The target is acyl carrier protein from Actinomadura viridis, and the binder is a nanobody; residues are numbered sequentially along each chain as shown.

Target sequence: MNGTPDGARDLGAQDLGTPDLGTLTAEVERIVTGGEPIDPRRPIGEQAAADSARMVELAIVLEDELGAELPDDADLRTLSVADLLALLP

Starting nanobody, the first reference: QVQLVESGGGLVQAGGSLRLSCAASGITVSDYSMAWYRQDPGKQRALVARIFPGGTTIYDDSVKGRFTISRDNAKNTVHLQMNSLKPEDTAVYYCNAFDVDDAKNYWGQGTQVTVSS

Every structure and every verdict on binding below was computed, and none has been tested in the lab.

## F98M/V100Y

The first variant changed two CDR3 residues, with mutations F98M and V100Y. It probably binds far less strongly than the starting design. In that reference, Phe98 packed against the target's Leu85 and Ala86, while Val100 sat against its Leu21 and Ala82. The model could not place the variant reliably, so its new contacts can't be read. Methionine gives up an aromatic ring and tyrosine brings bulk and a hydroxyl to an apolar patch; either might be to blame, and the pair can't be separated. The reference stayed as it was.

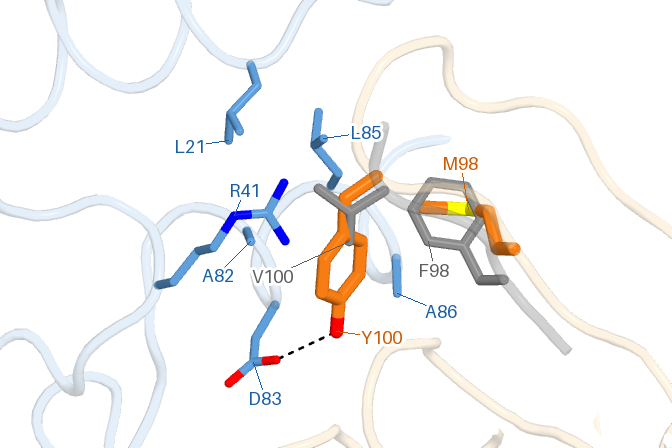
Close-up of F98M/V100Y, with the old side chains in gray, the new ones in orange and target residues including Leu21, Ala82, Leu85 and Ala86 in blue. Each close-up shows one of several predicted models, with close polar atoms joined by dashes; a bond that most other predictions lack is treated as absent in the text.

## I58W

The next variant carried I58W, in CDR2. In the presence of I58W, binding to the target appears diminished, by prediction. Ile58 had rested on the target's Pro71 alone. Trp58 reached much further, touching Leu70, Pro71, Ala74, Leu76, Leu79 and Leu87, and the binder's Thr56 gained a hydrogen bond to Thr78. More contact did not mean a better predicted interface, perhaps because so large a side chain is hard to accommodate here. The mutation was dropped.

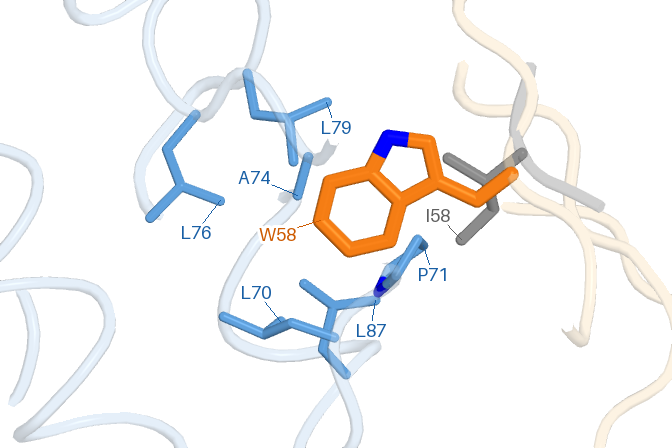
Close-up of I58W beside target residues Leu70, Pro71, Ala74, Leu76, Leu79 and Leu87.

## I58Y/V100I

This variant joined I58Y in CDR2 to V100I in CDR3. Should the binder carry I58Y/V100I, its affinity for the target will, on the model's evidence, fall steeply. The reference had Ile58 on the target's Pro71 and Val100 on Leu21 and Ala82. No dependable placement came out for the variant, so neither new contact can be trusted. Both replacements are larger than the originals, which may have strained the fit, but the trial doesn't say which mattered more. The starting design remained the reference.

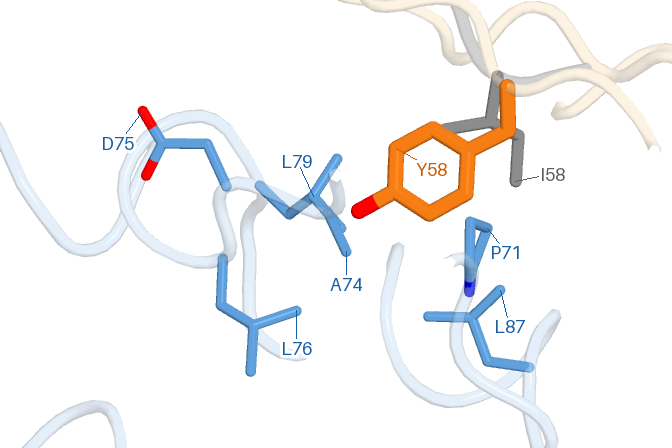
Close-up of I58Y, with target residues Pro71, Ala74, Asp75, Leu76, Leu79 and Leu87.

## A103V/N105H

Two more CDR3 positions changed here, through A103V and N105H. The variant probably binds more strongly than the reference, according to the prediction. Neither Ala103 nor Asn105 had held a steady contact with the target. Val103 now packed against the target's Thr18 and Asp20, whereas His105 came only marginally near Ala86 and Leu88. The likelier source of the gain is the added apolar surface of valine, though this trial alone can't split the pair. Both mutations were carried forward into a new reference.

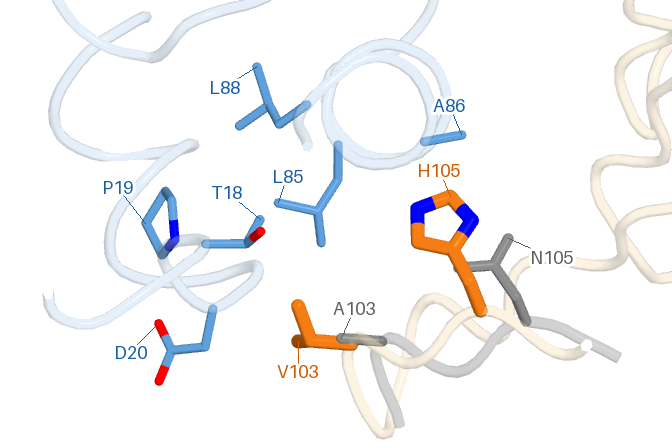
Close-up of A103V/N105H, with target residues Thr18, Pro19, Asp20, Leu85, Ala86 and Leu88.

## F98W

With the new reference in place, F98W swapped one aromatic residue in CDR3 for a larger one. In the presence of F98W, predicted binding to the target appears greatly diminished. Trp98 still met the target's Leu85 and Ala86, just as Phe98 had. Elsewhere, Thr56 gained a hydrogen bond to Thr78, and Val103 lost its contact with Thr18. The extra size of tryptophan may be poorly tolerated, since the direct contacts look unchanged. Phe98 was kept.

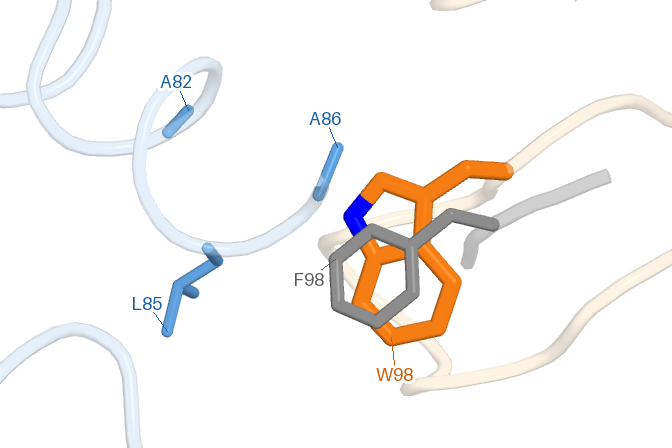
Close-up of F98W against target residues Ala82, Leu85 and Ala86.

## V100A

V100A trimmed a CDR3 side chain down to a single methyl group. Should the binder carry V100A, its affinity for the target will rise, if the prediction holds. In the reference, Val100 touched the target's Leu21, Ala82 and Leu85; Ala100 kept only Ala82. The contact list alone would not have suggested this result. One possible reading is that the smaller side chain relieved crowding. The mutation was carried forward, so the reference now held Ala100, Val103 and His105.

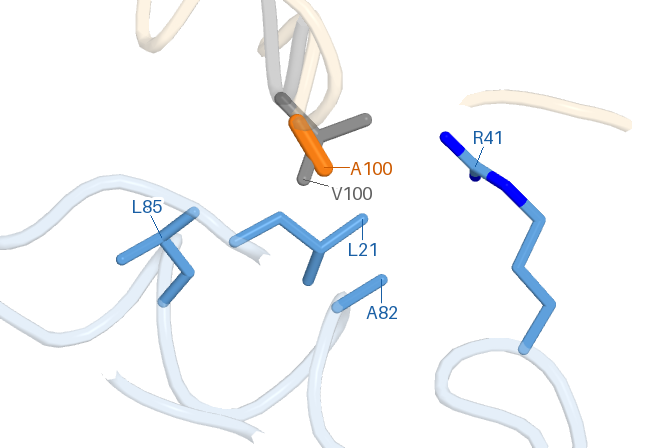
Close-up of V100A, with target residues Leu21, Arg41, Ala82 and Leu85.

## A100Q/D101W

This variant altered two CDR3 neighbors at once, with A100Q and D101W. It probably binds less strongly than the reference, in the model's view. Gln100 kept the contact with the target's Ala82 and added a hydrogen bond to Arg41. Asp101 had formed a salt bridge with that same arginine; Trp101 only packed against it. Val103 also lost Asp20. Losing a negative charge opposite a positive one is a plausible cost, but the two mutations were not tested apart. The reference did not change.

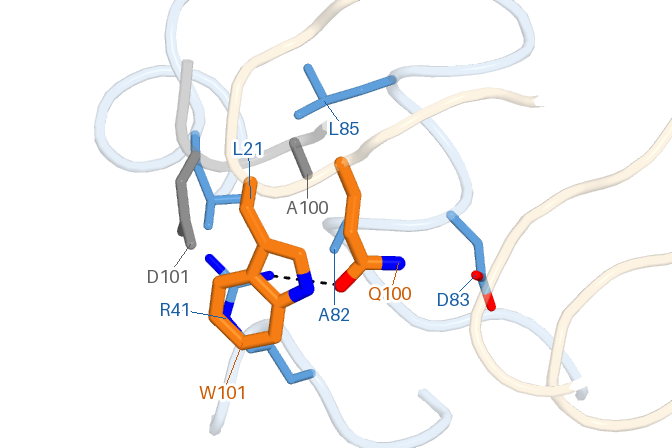
Close-up of A100Q/D101W, with target residues Leu21, Arg41, Ala82, Asp83 and Leu85.

## I58L

I58L replaced one CDR2 aliphatic side chain with another of the same size. In the presence of I58L, binding to the target appears essentially unaffected, as far as the model can tell. Ile58 had packed against the target's Pro71; Leu58 kept that contact and added Ala74 and Leu87. Equal size and similar greasiness probably explain the even result, with the extra contacts earning nothing visible. Ile58 stayed in the reference.

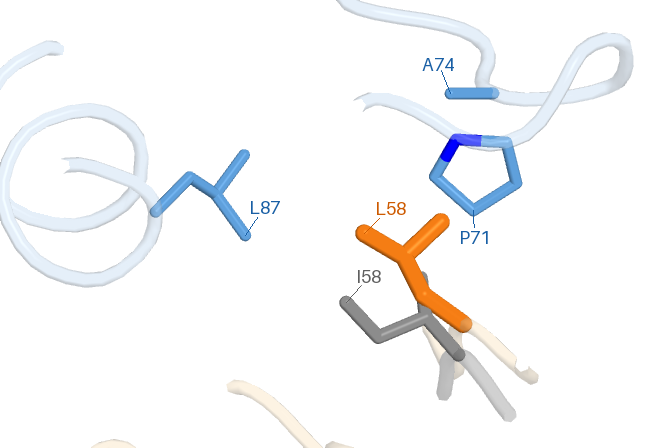
Close-up of I58L beside target residues Pro71, Ala74 and Leu87.

## F52L/F98W

Here F52L in CDR2 was combined with F98W in CDR3. Should the binder carry F52L/F98W, its predicted affinity for the target will fall sharply. Phe52 had packed against the target's Leu79, Asp83 and Leu87, and Phe98 against Leu85 and Ala86. The variant's placement was too uncertain to show what replaced them. F98W had already scored poorly alone, so it may account for much of the drop; the share due to F52L is unclear from this trial. Neither mutation was kept.

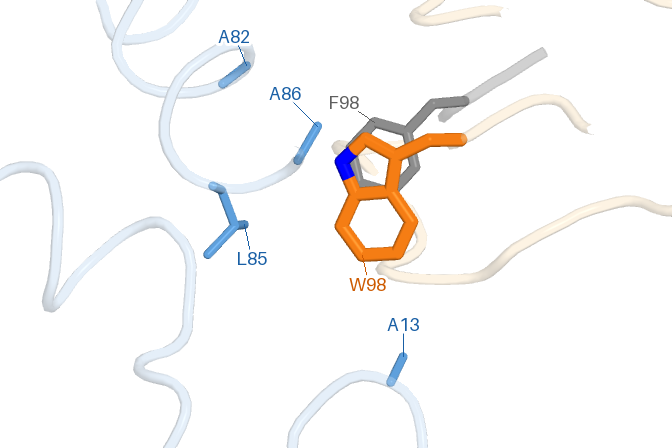
Close-up of F98W from the double variant, with target residues Ala13, Ala82, Leu85 and Ala86.

## H105N

H105N returned this CDR3 position to the asparagine of the starting design. The variant probably binds about as strongly as the reference, on the computed evidence. Neither His105 nor Asn105 held a steady contact with the target, which fits the lack of any clear change. It also suggests that valine at 103, rather than histidine at 105, brought most of the earlier gain. The reference kept His105.

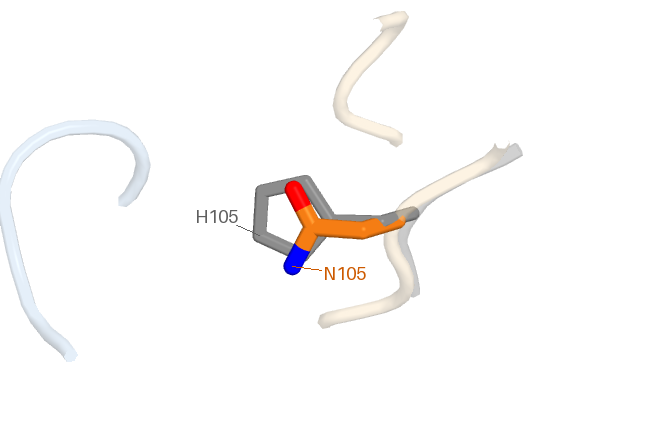
Close-up of H105N, where no target residue is close enough to be drawn.

## V103Y

V103Y put a large aromatic side chain at the CDR3 position that had recently become valine. In the presence of V103Y, binding to the target appears diminished in the prediction. Val103 had packed against the target's Thr18 and Asp20. Tyr103 kept Thr18, lost Asp20, picked up Leu85 and formed a hydrogen bond to the backbone of Pro89. These gains did not pay off, possibly because the site suits a smaller side chain. Val103 stayed.

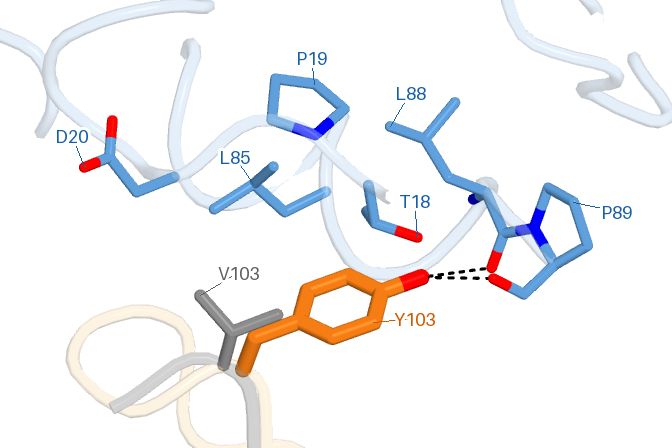
Close-up of V103Y, with target residues Thr18, Pro19, Asp20, Leu85, Leu88 and Pro89.

## R50F/D101G

This variant paired R50F in CDR2 with D101G in CDR3. Should the binder carry R50F/D101G, its affinity for the target will fall, the model suggests. Phe50 kept Arg50's contact with the target's Ala86 and added Leu87. Gly101, lacking a side chain, had only a marginal contact with Arg41 where Asp101 had made a salt bridge. The lost charge pairing is a reasonable suspect, although R50F was never tested separately. The reference was unchanged.

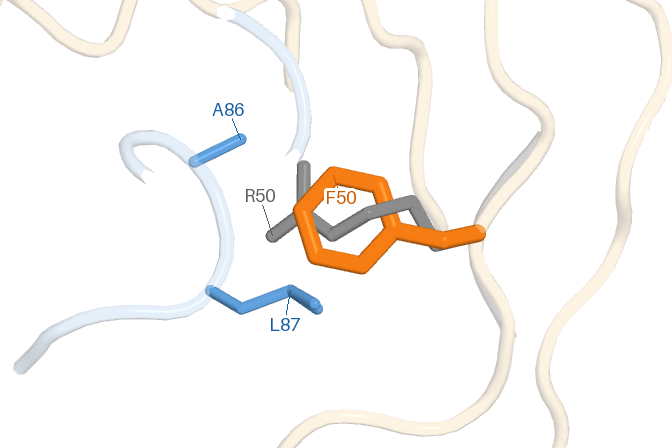
Close-up of R50F beside target residues Ala86 and Leu87.

## F52M

F52M exchanged a CDR2 aromatic ring for a flexible, apolar chain. The variant probably binds less strongly than the reference, by the model's estimate. Phe52 had covered the target's Leu79, Asp83 and Leu87; Met52 held on to Asp83 and Leu87 but lost Leu79. Ile58 gained a contact with Leu87, which evidently wasn't enough to compensate. The missing aromatic surface may be what hurt. Phe52 was retained.

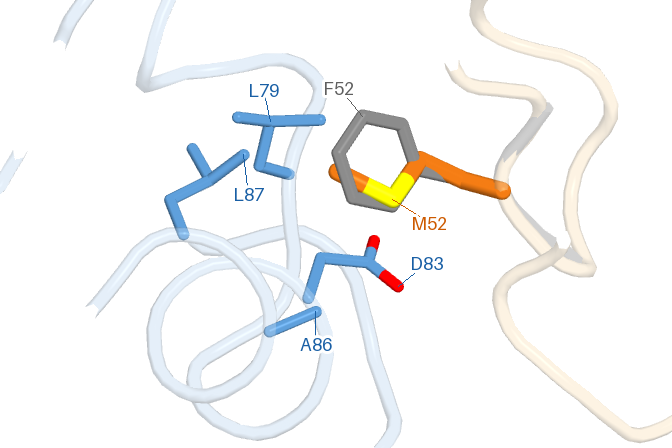
Close-up of F52M, with target residues Leu79, Asp83, Ala86 and Leu87.

## F98Y

F98Y kept the aromatic ring in CDR3 and added a hydroxyl. In the presence of F98Y, binding to the target appears severely diminished, again by prediction. Tyr98 packed against the target's Leu85 and Ala86, exactly as Phe98 did, so the contacts don't explain the size of the drop. A polar group placed against an apolar surface is one possible cause. The reference kept its phenylalanine.

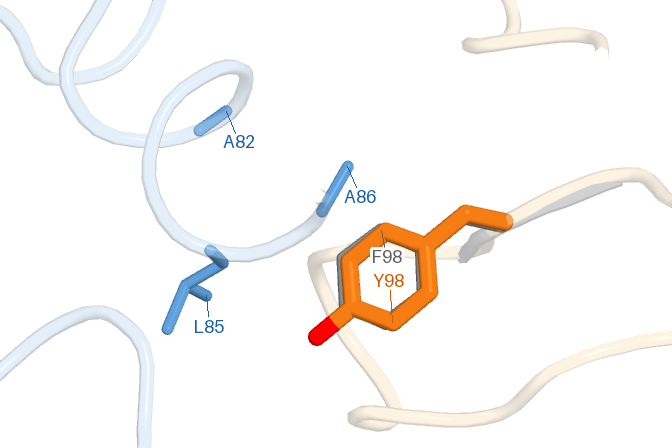
Close-up of F98Y against target residues Ala82, Leu85 and Ala86.

## F52L

F52L now appeared alone in CDR2. Should the binder carry F52L, its affinity for the target will drop a long way, in the model's judgment. Leu52 kept Phe52's contacts with the target's Leu79 and Asp83 but lost Leu87. Leucine is apolar too, so the smaller, non-aromatic side chain is the likelier problem. The mutation was not adopted.

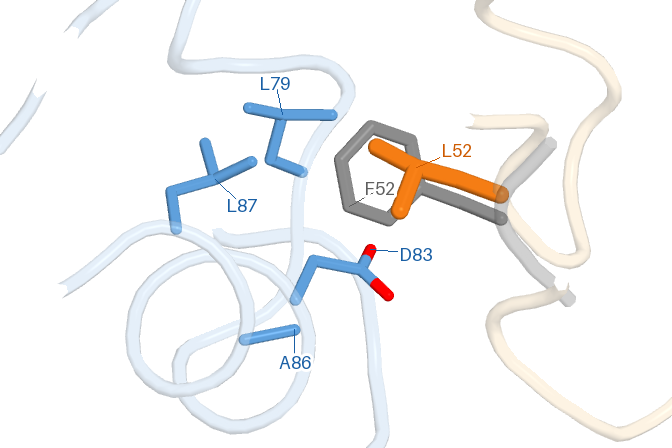
Close-up of F52L, with target residues Leu79, Asp83, Ala86 and Leu87.

## T56N/D101F

T56N in CDR2 was joined to D101F in CDR3. The variant probably binds less strongly than the reference, as modelled. Asn56 kept Thr56's packing on the target's Leu79 and added hydrogen bonds to Thr78, one of them to its backbone. Phe101 packed against Leu21 and Arg41, but the salt bridge from Asp101 to Arg41 was gone. That lost charge pairing may outweigh the new contacts, though the effects remain entangled. Both original residues stayed.

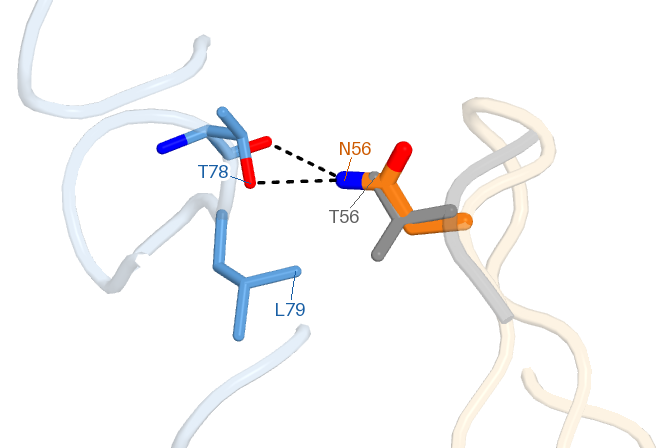
Close-up of T56N beside target residues Thr78 and Leu79.

## A100Y

A100Y put a bulky aromatic side chain where the reference had a small alanine. In the presence of A100Y, predicted binding to the target appears greatly diminished. Tyr100 kept the contact with the target's Ala82 and added packing and a hydrogen bond to Asp83. However, the whole binder shifted in its modelled position, and Val103 traded Asp20 for Leu85. Tyrosine's bulk may have forced that shift. Ala100 was kept.

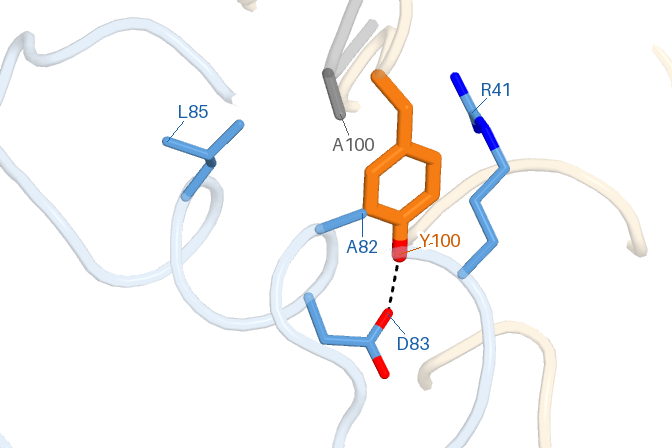
Close-up of A100Y, with target residues Arg41, Ala82, Asp83 and Leu85.

## F52R/P53L

The last variant changed two adjacent CDR2 residues, with F52R and P53L. Should the binder carry F52R/P53L, its affinity for the target will fall heavily, according to the prediction. Phe52 had packed against the target's Leu79, Asp83 and Leu87, while Pro53 made only slight contact with Asp83. The variant had no trustworthy placement, so its contacts stay unknown. Swapping an aromatic side chain for a charged one beside two leucines is a likely problem, but P53L may have contributed. The reference held.

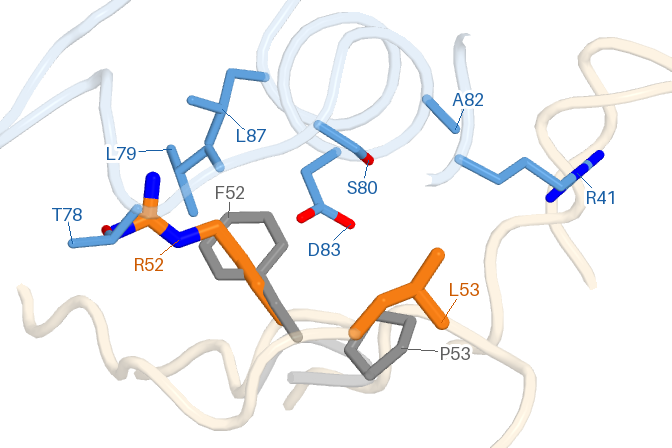
Close-up of F52R/P53L laid onto the earlier design's pose, with target residues including Leu79, Ala82, Asp83 and Leu87.

## The final design

The best design overall is the starting nanobody with V100A/A103V/N105H, and it is predicted to bind far more strongly than the start.

Final nanobody: QVQLVESGGGLVQAGGSLRLSCAASGITVSDYSMAWYRQDPGKQRALVARIFPGGTTIYDDSVKGRFTISRDNAKNTVHLQMNSLKPEDTAVYYCNAFDADDVKHYWGQGTQVTVSS

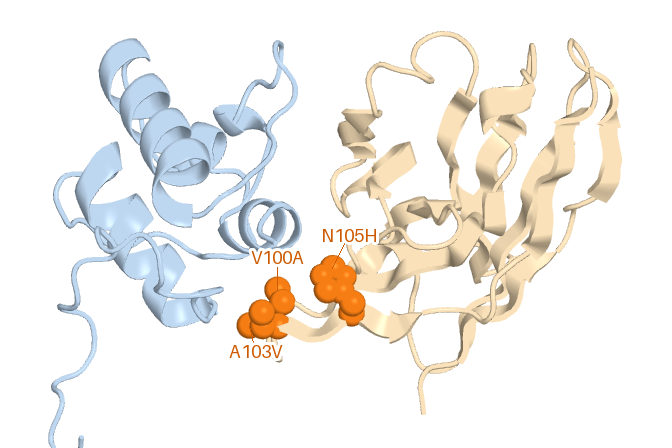
The whole final complex, with the target in pale blue, the binder in pale orange and the side chains that differ from the start as orange spheres.

## What this target wants from a binder

The predictions favor phenylalanine at two positions. Phe98 faces the target's Leu85 and Ala86, and even tryptophan and tyrosine were poor stand-ins. Phe52 covers Leu79, Asp83 and Leu87; leucine and methionine both fell short there, and arginine failed alongside P53L.

Size matters around them. Position 100 favors alanine over valine, and tyrosine was much worse. Position 103 favors valine, since tyrosine lost ground. Position 58 accepts isoleucine or leucine equally, but not tryptophan. Position 105 seems to matter little, at least between histidine and asparagine.

Asp101 is probably worth keeping for its salt bridge to the target's Arg41. Every variant that lost it was predicted to be worse, but each carried a second mutation, so the case is suggestive rather than settled.

The main thing to avoid is adding bulk or hydrogen bonds simply to lengthen the contact list. Several variants here gained contacts and were still predicted to bind less strongly.